Side-chain swaps in a minibinder against a DUF3010 family protein

The target is a DUF3010 family protein from Acidobacteriota.

Target sequence: MPRICGIDLDKNEARLVLLDEHFEIIPTAITRLVLADTKSQTEVRSFQTAIQKFFDDNAIEIVGIRERLSKGRMKGGTITFKLEGLIQSCRQQAVLISPATIRKATSAANIDFTELPIAKHQHEAYGAAYCLLGMTGNGSLVLQSDTPAIKRTR

Starting binder sequence: NRMTREEYRRRVAAARREFRAIYRRLIRIIEASGLSGKVKFALREEVFEAKNKALKAAIRQLRREYRQ

Predicted starting complex, target first:
């Protein structure tokens, strides 16, 4: 059964929540991954290796990333967009989900984040996971098996 | 008669466990049905939303009793 991962990017860390098809939170030993030195290629590669391994070890097929805006009150920093790109480069399908879409879905479901068996830093990641799971279940998001063709030059 | 903060927290935790158990039982019934996957998902979503609403109401009642 495919598992859904919700991701919230804040500063230099990715915060993670894993859900099953029954809306149950799957506990994980890793709830966040941190890119300690954003200017080190070694650290950037280590972060990508760690997040790819996390997805593979937990049989995650699709991830939902809480979208950061480049401008405005809820804008993301340059490091959060670097993390976003690293995650989008993983083998799993990645979907960006706006904060407004997440708030609408979680409010409609009467979710009280303070009563969930997760850490406070995981609340936004849970919202992304919940929203993504609903999108896959109601047909508004189709799991894509097509890999975009990359043109080869001779 | 007012409950203590410790008793309030204990009753909230018990409510969460009870509603989760009921939810899981309903999910098992839905999964064991002969319904289509699309219908099963719609039912799971409805049960999840209903469970959240009922739990919120139960905790609201406990909070009122605690504050008296």

All structures here are computed, so every effect on binding is a prediction rather than a measurement.

Round 1. R16H and R20L are made in the starting design, the first template, and predicted affinity decreases sharply. In the binder's first helix, R16 had rested against target E115, while R20 grazed target E24 and P117. The variant cannot be placed reliably on the target. Losing positive charge near these glutamates is a plausible cause, though neither swap is tested alone.

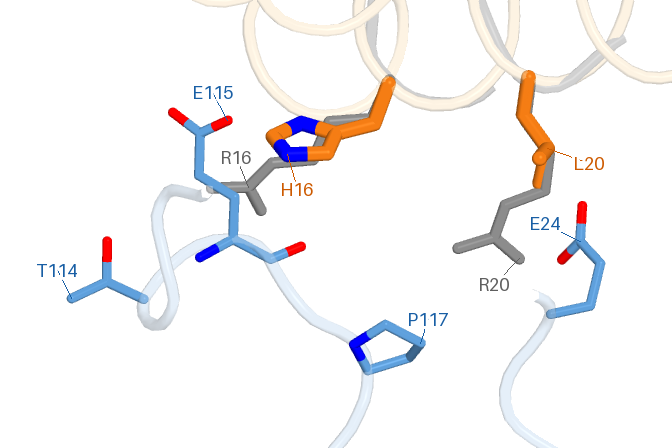
R16H and R20L, laid onto the template's pose near target E24, T114, E115 and P117, with old side chains gray, new ones orange and target residues blue. Dashes in these pictures mark polar contacts in a single prediction; the discussion ignores those that don't recur across predictions.

Round 2. With E45K, in the second helix, predicted binding is greatly improved. Lysine lies against target F23, as glutamate did. Binder E49 gains a hydrogen bond to target Y130, and binder R44 loses contact with target H22. These modest changes do not fully explain the gain, but a positive charge may suit a site bordered by acidic residues. This variant becomes the template.

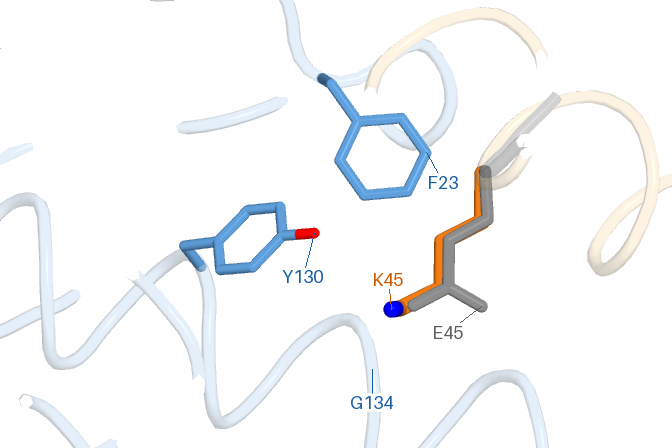
E45K with target F23, Y130 and G134.

Round 3. K38T and F48S together are predicted to diminish binding severely. Binder K38 only brushed target N138, whereas F48 sat against target F23, I111 and Y130. No dependable binding mode emerges. Small, polar serine is a poor cover for that hydrophobic patch, which makes it the likelier cause.

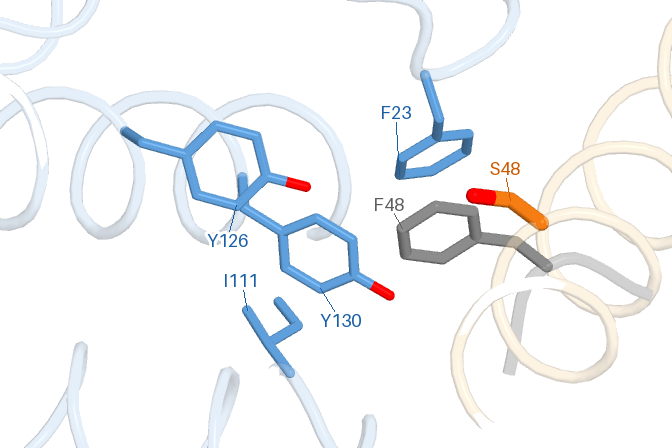
F48S with target F23, I111, Y126 and Y130.

Round 4. F48T is tried alone, and predicted affinity decreases steeply. Again the binder has no reliable placement. Threonine's short, partly polar side chain presumably cannot replace the ring against target F23, I111 and Y130.

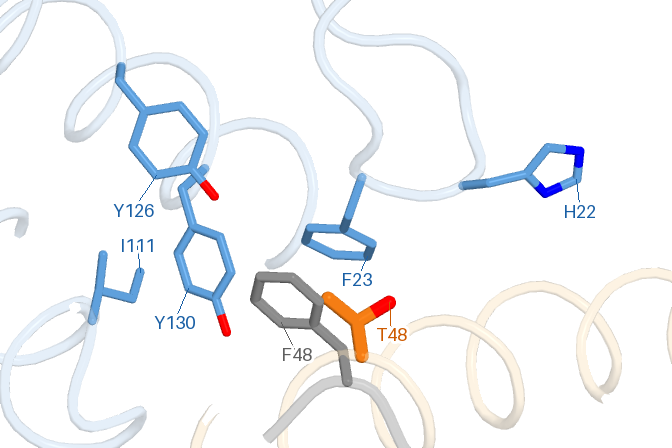
F48T with target H22, F23, I111, Y126 and Y130.

Round 5. After F48L, predicted binding is reduced. Leucine still meets target F23 and Y130 but no longer reaches I111. Binder K51 replaces R16 in a salt bridge to target E115, and binder R44 regains target H22. The loss is milder than with threonine, suggesting that a hydrophobic chain does part of the job while the larger ring fills the site better.

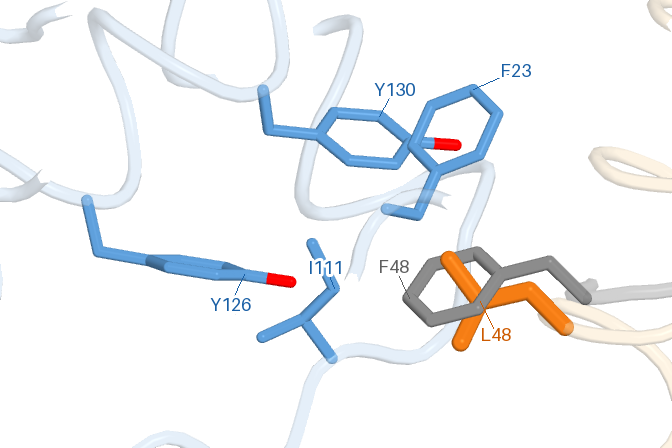
F48L with target F23, I111, Y126 and Y130.

Round 6. The swaps F41L and K53T decrease predicted affinity. Binder F41 covered target F23, L133, G134 and G137; leucine keeps all but G134. Binder T53 forms a hydrogen bond to target N110, which lysine hardly reached, and binder R44 meets target H22. Glycines leave a helix surface open to a flat ring, so poorer coverage there may outweigh the new bond.

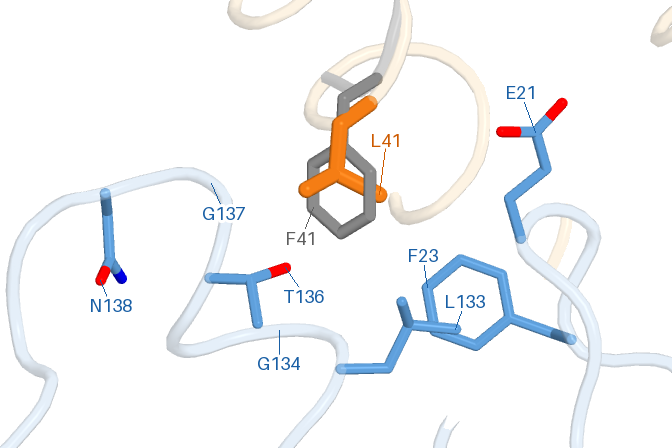
F41L with target F23, L133, G134, G137 and nearby residues.

Round 7. When I27E is paired with K45L, predicted binding is reduced. In the template, I27 touches target H22 and K45 touches target F23. The variant docks differently, with E27 skimming target A108, A109 and N110, and L45 against target K104 and A105. A new carboxylate near the target's acidic loop, the loss of lysine's charge, or both may disfavor the original arrangement.

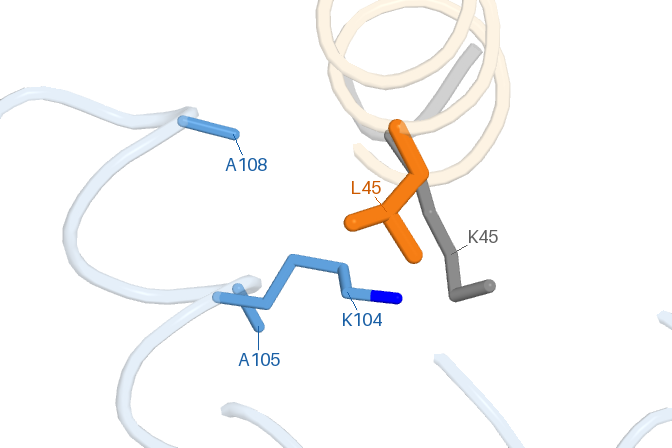
K45L with target K104, A105 and A108, the old binder laid onto the new pose.

Round 8. F41E brings a large decrease in predicted affinity. The model finds no convincing complex. Glutamate would put a charge against target F23, L133, G134 and G137, a largely nonpolar surface that probably offers little to repay the loss of its surrounding water.

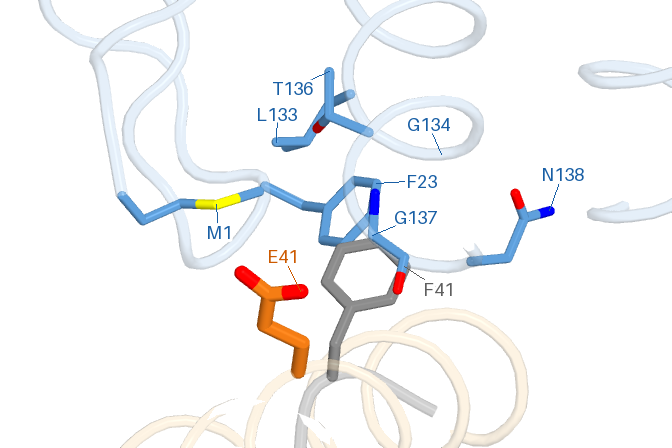
F41E with target M1, F23, L133, G134, G137 and their neighbors.

Round 9. With R24K and E49D, predicted binding is strongly reduced. Binder R24 formed a salt bridge with target E24, but lysine holds no lasting contact. D49 keeps the contact with target A109 and the hydrogen bond to Y130, yet binder F48 loses target I111, and binder N52 loses its bond to the backbone of target A109. Both swaps preserve charge, so reach and geometry appear to matter as well.

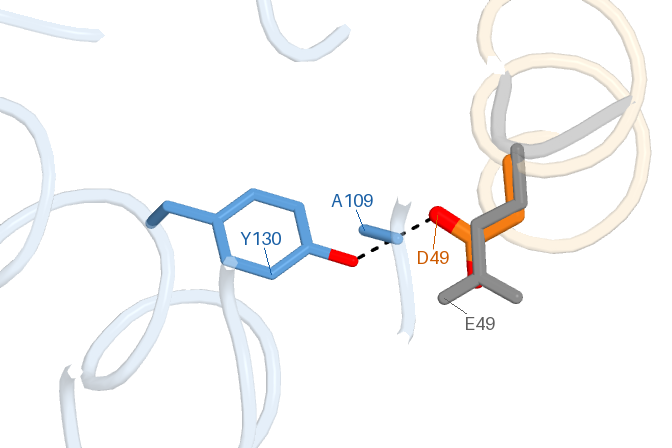
E49D with target A109 and Y130.

Round 10. Combining E31R with F48L is predicted to diminish binding greatly. Binder E31 had hydrogen-bonded to target H22, despite lying near the like charge of target E21. The variant cannot be docked with confidence. Since F48L alone costs less, arginine seems to add harm, perhaps because the bond to H22 is worth more than relief from repulsion.

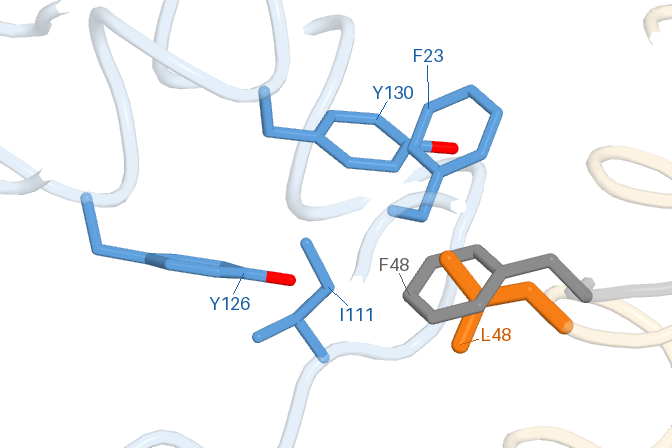
F48L with target F23, I111, Y126 and Y130.

Round 11. F41A and E49V are introduced, and predicted affinity decreases. Of the ring's former partners, alanine retains only target G137. V49 stays against target A109 but cannot hydrogen-bond to Y130, while binder K53 settles against target N110. Uncovering target F23 and L133 probably contributes, although the two effects are not separated.

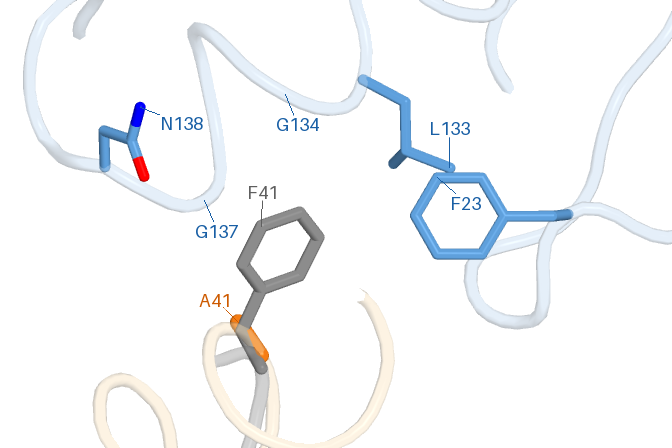
F41A with target F23, L133, G134, G137 and N138.

Round 12. F41V by itself leaves predicted binding much reduced. Valine also reaches only target G137, and new contacts from binder R44 to target E21, H22 and F23 do not compensate. Hydrophobic character alone seems insufficient here without the length to span the patch.

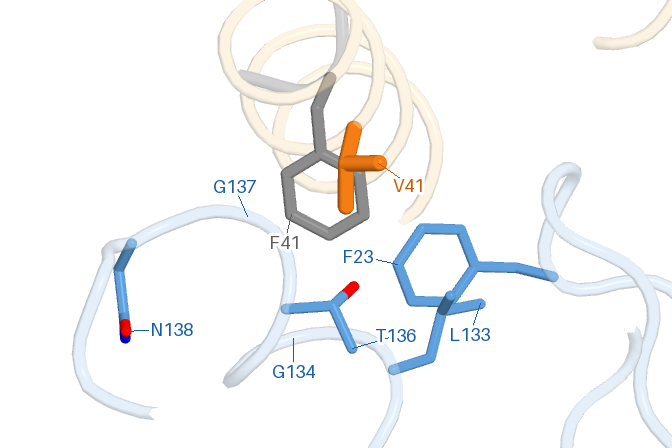
F41V with target F23, L133, G134, T136, G137 and N138.

Round 13. E31Q and F41Y are predicted to diminish binding. Q31 removes the like charge near target E21 and still touches H22, but loses the hydrogen bond to it. Y41 keeps target F23 and G137 while giving up L133 and G134. The added hydroxyl may displace the ring, though either swap could account for the result.

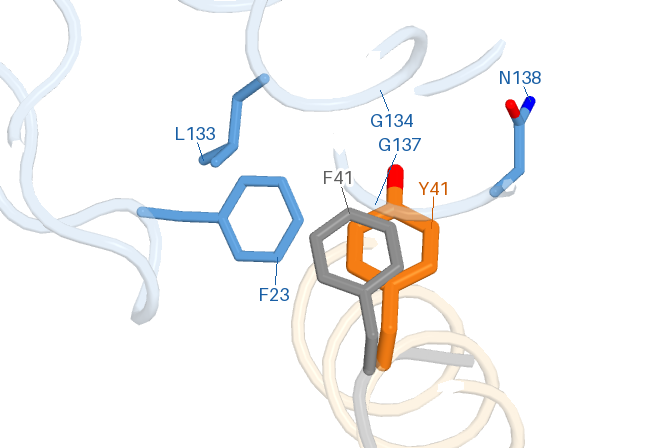
F41Y with target F23, L133, G134, G137 and N138.

Round 14. Following R44L and K53Y, predicted binding is essentially unchanged. Leucine trades arginine's hydrogen bond to the backbone of target E21 for contact with target H22. Y53, like lysine, scarcely reaches target N110, and binder R16 loses its salt bridge to target E115. Both positions appear tolerant, unless opposing effects cancel. The template still carries only E45K.

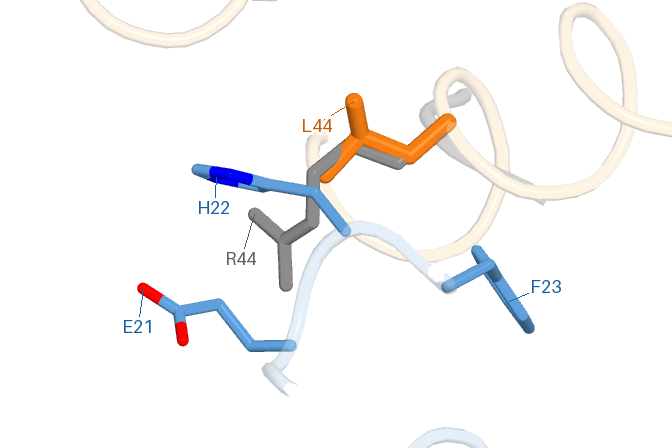
R44L with target E21, H22 and F23.

Round 15. N52S decreases predicted affinity. Asparagine hydrogen-bonded to the backbone of target A109 and lay against N110, whereas serine only grazes them. Binder K53 picks up target N110, but binder R16 no longer lies closely against target E115. Serine is polar too, yet probably too short to make the same bond.

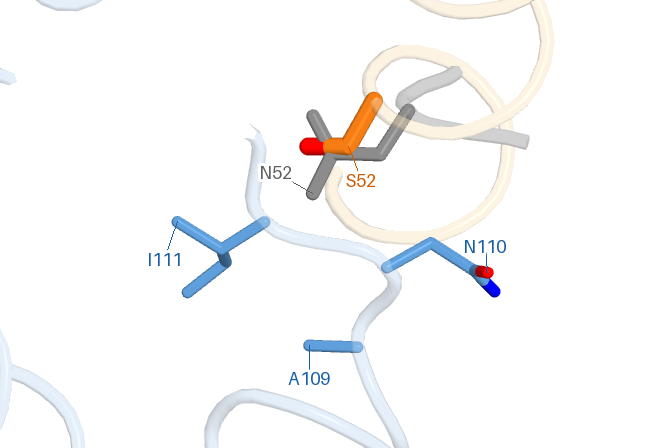
N52S with target A109, N110 and I111.

Round 16. With Y23H and K45V, predicted affinity decreases greatly. Binder Y23 had bonded to the backbone of target H22; histidine makes only glancing contact with target H22 and E24. V45 just brushes target F23 and Y130, and binder E49 loses its hydrogen bond to Y130. Shorter reach at both positions, along with the lost positive charge, may explain the result.

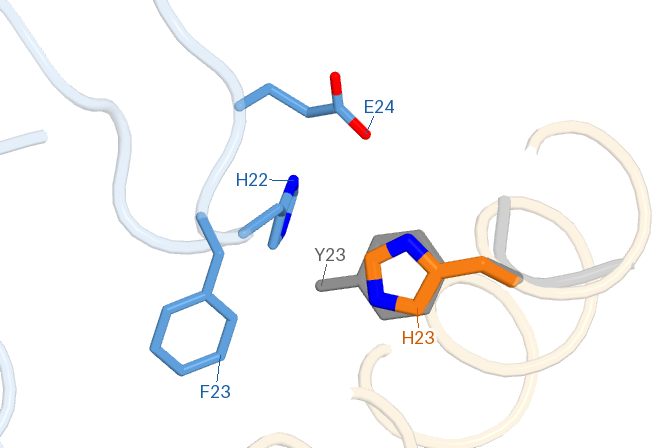
Y23H with target H22, F23 and E24.

Round 17. V12R and E49A together are predicted to boost binding. Binder V12 had no stable partner on the target, but arginine forms a salt bridge with target E115. A49 gives up the bond to target Y130, stays against A109 and makes a backbone hydrogen bond to N110. Binder R44 and K53 gain contacts with target H22 and N110, respectively. Each swap makes the binder more positive, which may suit this site, but neither can be credited alone. Both enter the template.

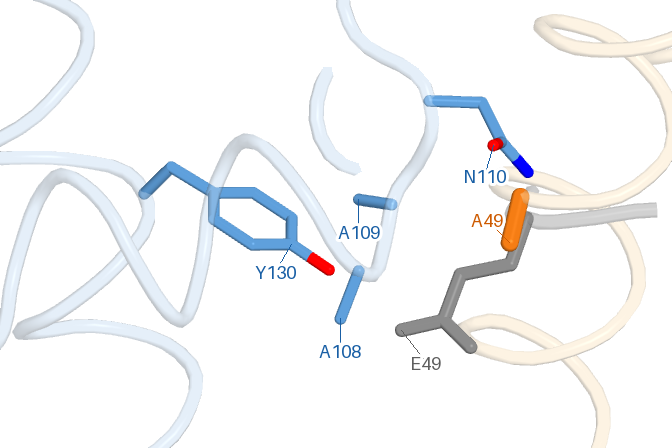
E49A with target A108, A109, N110 and Y130.

Round 18. After F41Q and R44H, predicted binding is sharply reduced. Q41 holds target G137 but loses F23, L133 and G134. H44 lacks arginine's bond to the backbone of target E21 and only skims that loop. Binder E31 also loses its hydrogen bond to target H22, while binder I59 gains target E115. The result fits the earlier losses on replacing F41, although histidine may share the cost.

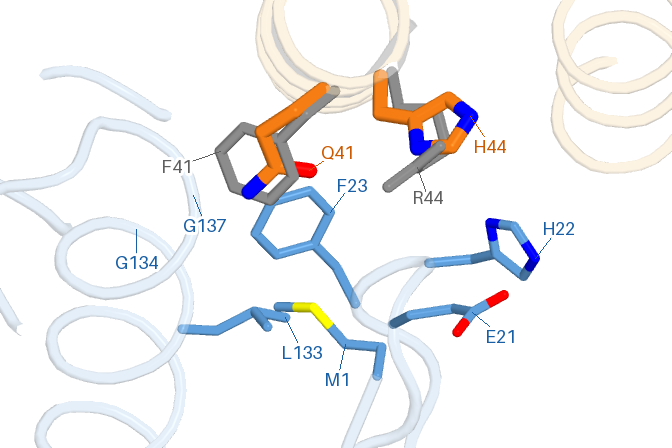
F41Q and R44H with target M1, E21, H22, F23, L133, G134 and G137.

Round 19. R44Y and I59V are introduced, and predicted affinity increases. Tyrosine gives up the backbone hydrogen bond to target E21 and lies against both E21 and H22. V59 contacts target E115, which isoleucine only grazed. Binder L55 also reaches E115, and binder F41 adds target M1. A broad ring and a smaller aliphatic side chain may together let the second helix sit more snugly. Both swaps are kept.

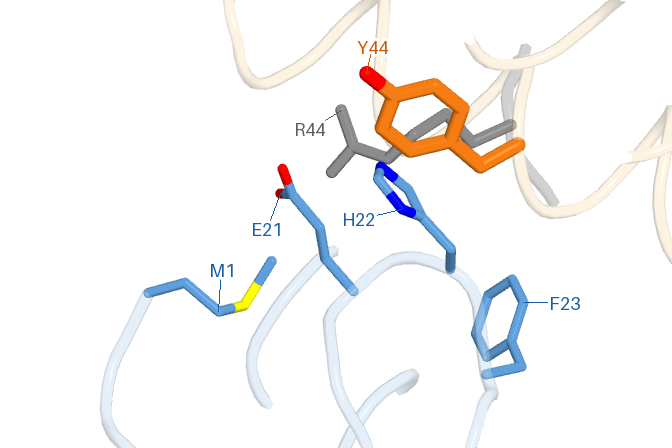
R44Y with target M1, E21, H22 and F23.

The best design overall carries V12R, R44Y, E45K, E49A and I59V. Its predicted binding is greatly improved over the start, and its interface is modeled with confidence.

Final binder sequence: NRMTREEYRRRRAAARREFRAIYRRLIRIIEASGLSGKVKFALYKEVFAAKNKALKAAVRQLRREYRQ

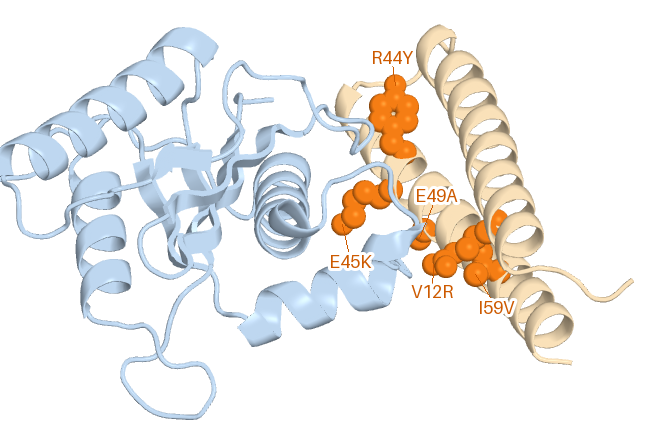
The final complex, with the target pale blue, the binder pale orange and the side chains that differ from the start as orange spheres.

Against this target, the predictions favor phenylalanine at binder positions 41 and 48, both touching target F23. F41 extends over target L133, G134 and G137, and F48 reaches target I111 and Y130. Every variant that replaces either ring loses predicted affinity, whether the replacement is small, polar, charged, aliphatic or, in one paired swap, tyrosine.

Around this core, the models favor polar side chains with enough reach to form hydrogen bonds. N52, bonded to the backbone of target A109, is the clearest case. Y23 and E31, both bonded to target H22, and the nonpolar I27 beside them have support only from paired swaps. Positive charge suits the acidic edges, with binder R12 and R16 at target E115 and binder R20 and R24 at target E24, and lysine is strongly preferred to glutamate at position 45. Alanine at 49, tyrosine at 44 and valine at 59 are each favored as part of a pair, while position 53 appears more permissive.

The predictions argue against shrinking the phenylalanines, shortening the side chains that bond to the target's backbone, adding negative charge near target H22 and F23, or assuming that a swap that preserves charge will also preserve a contact.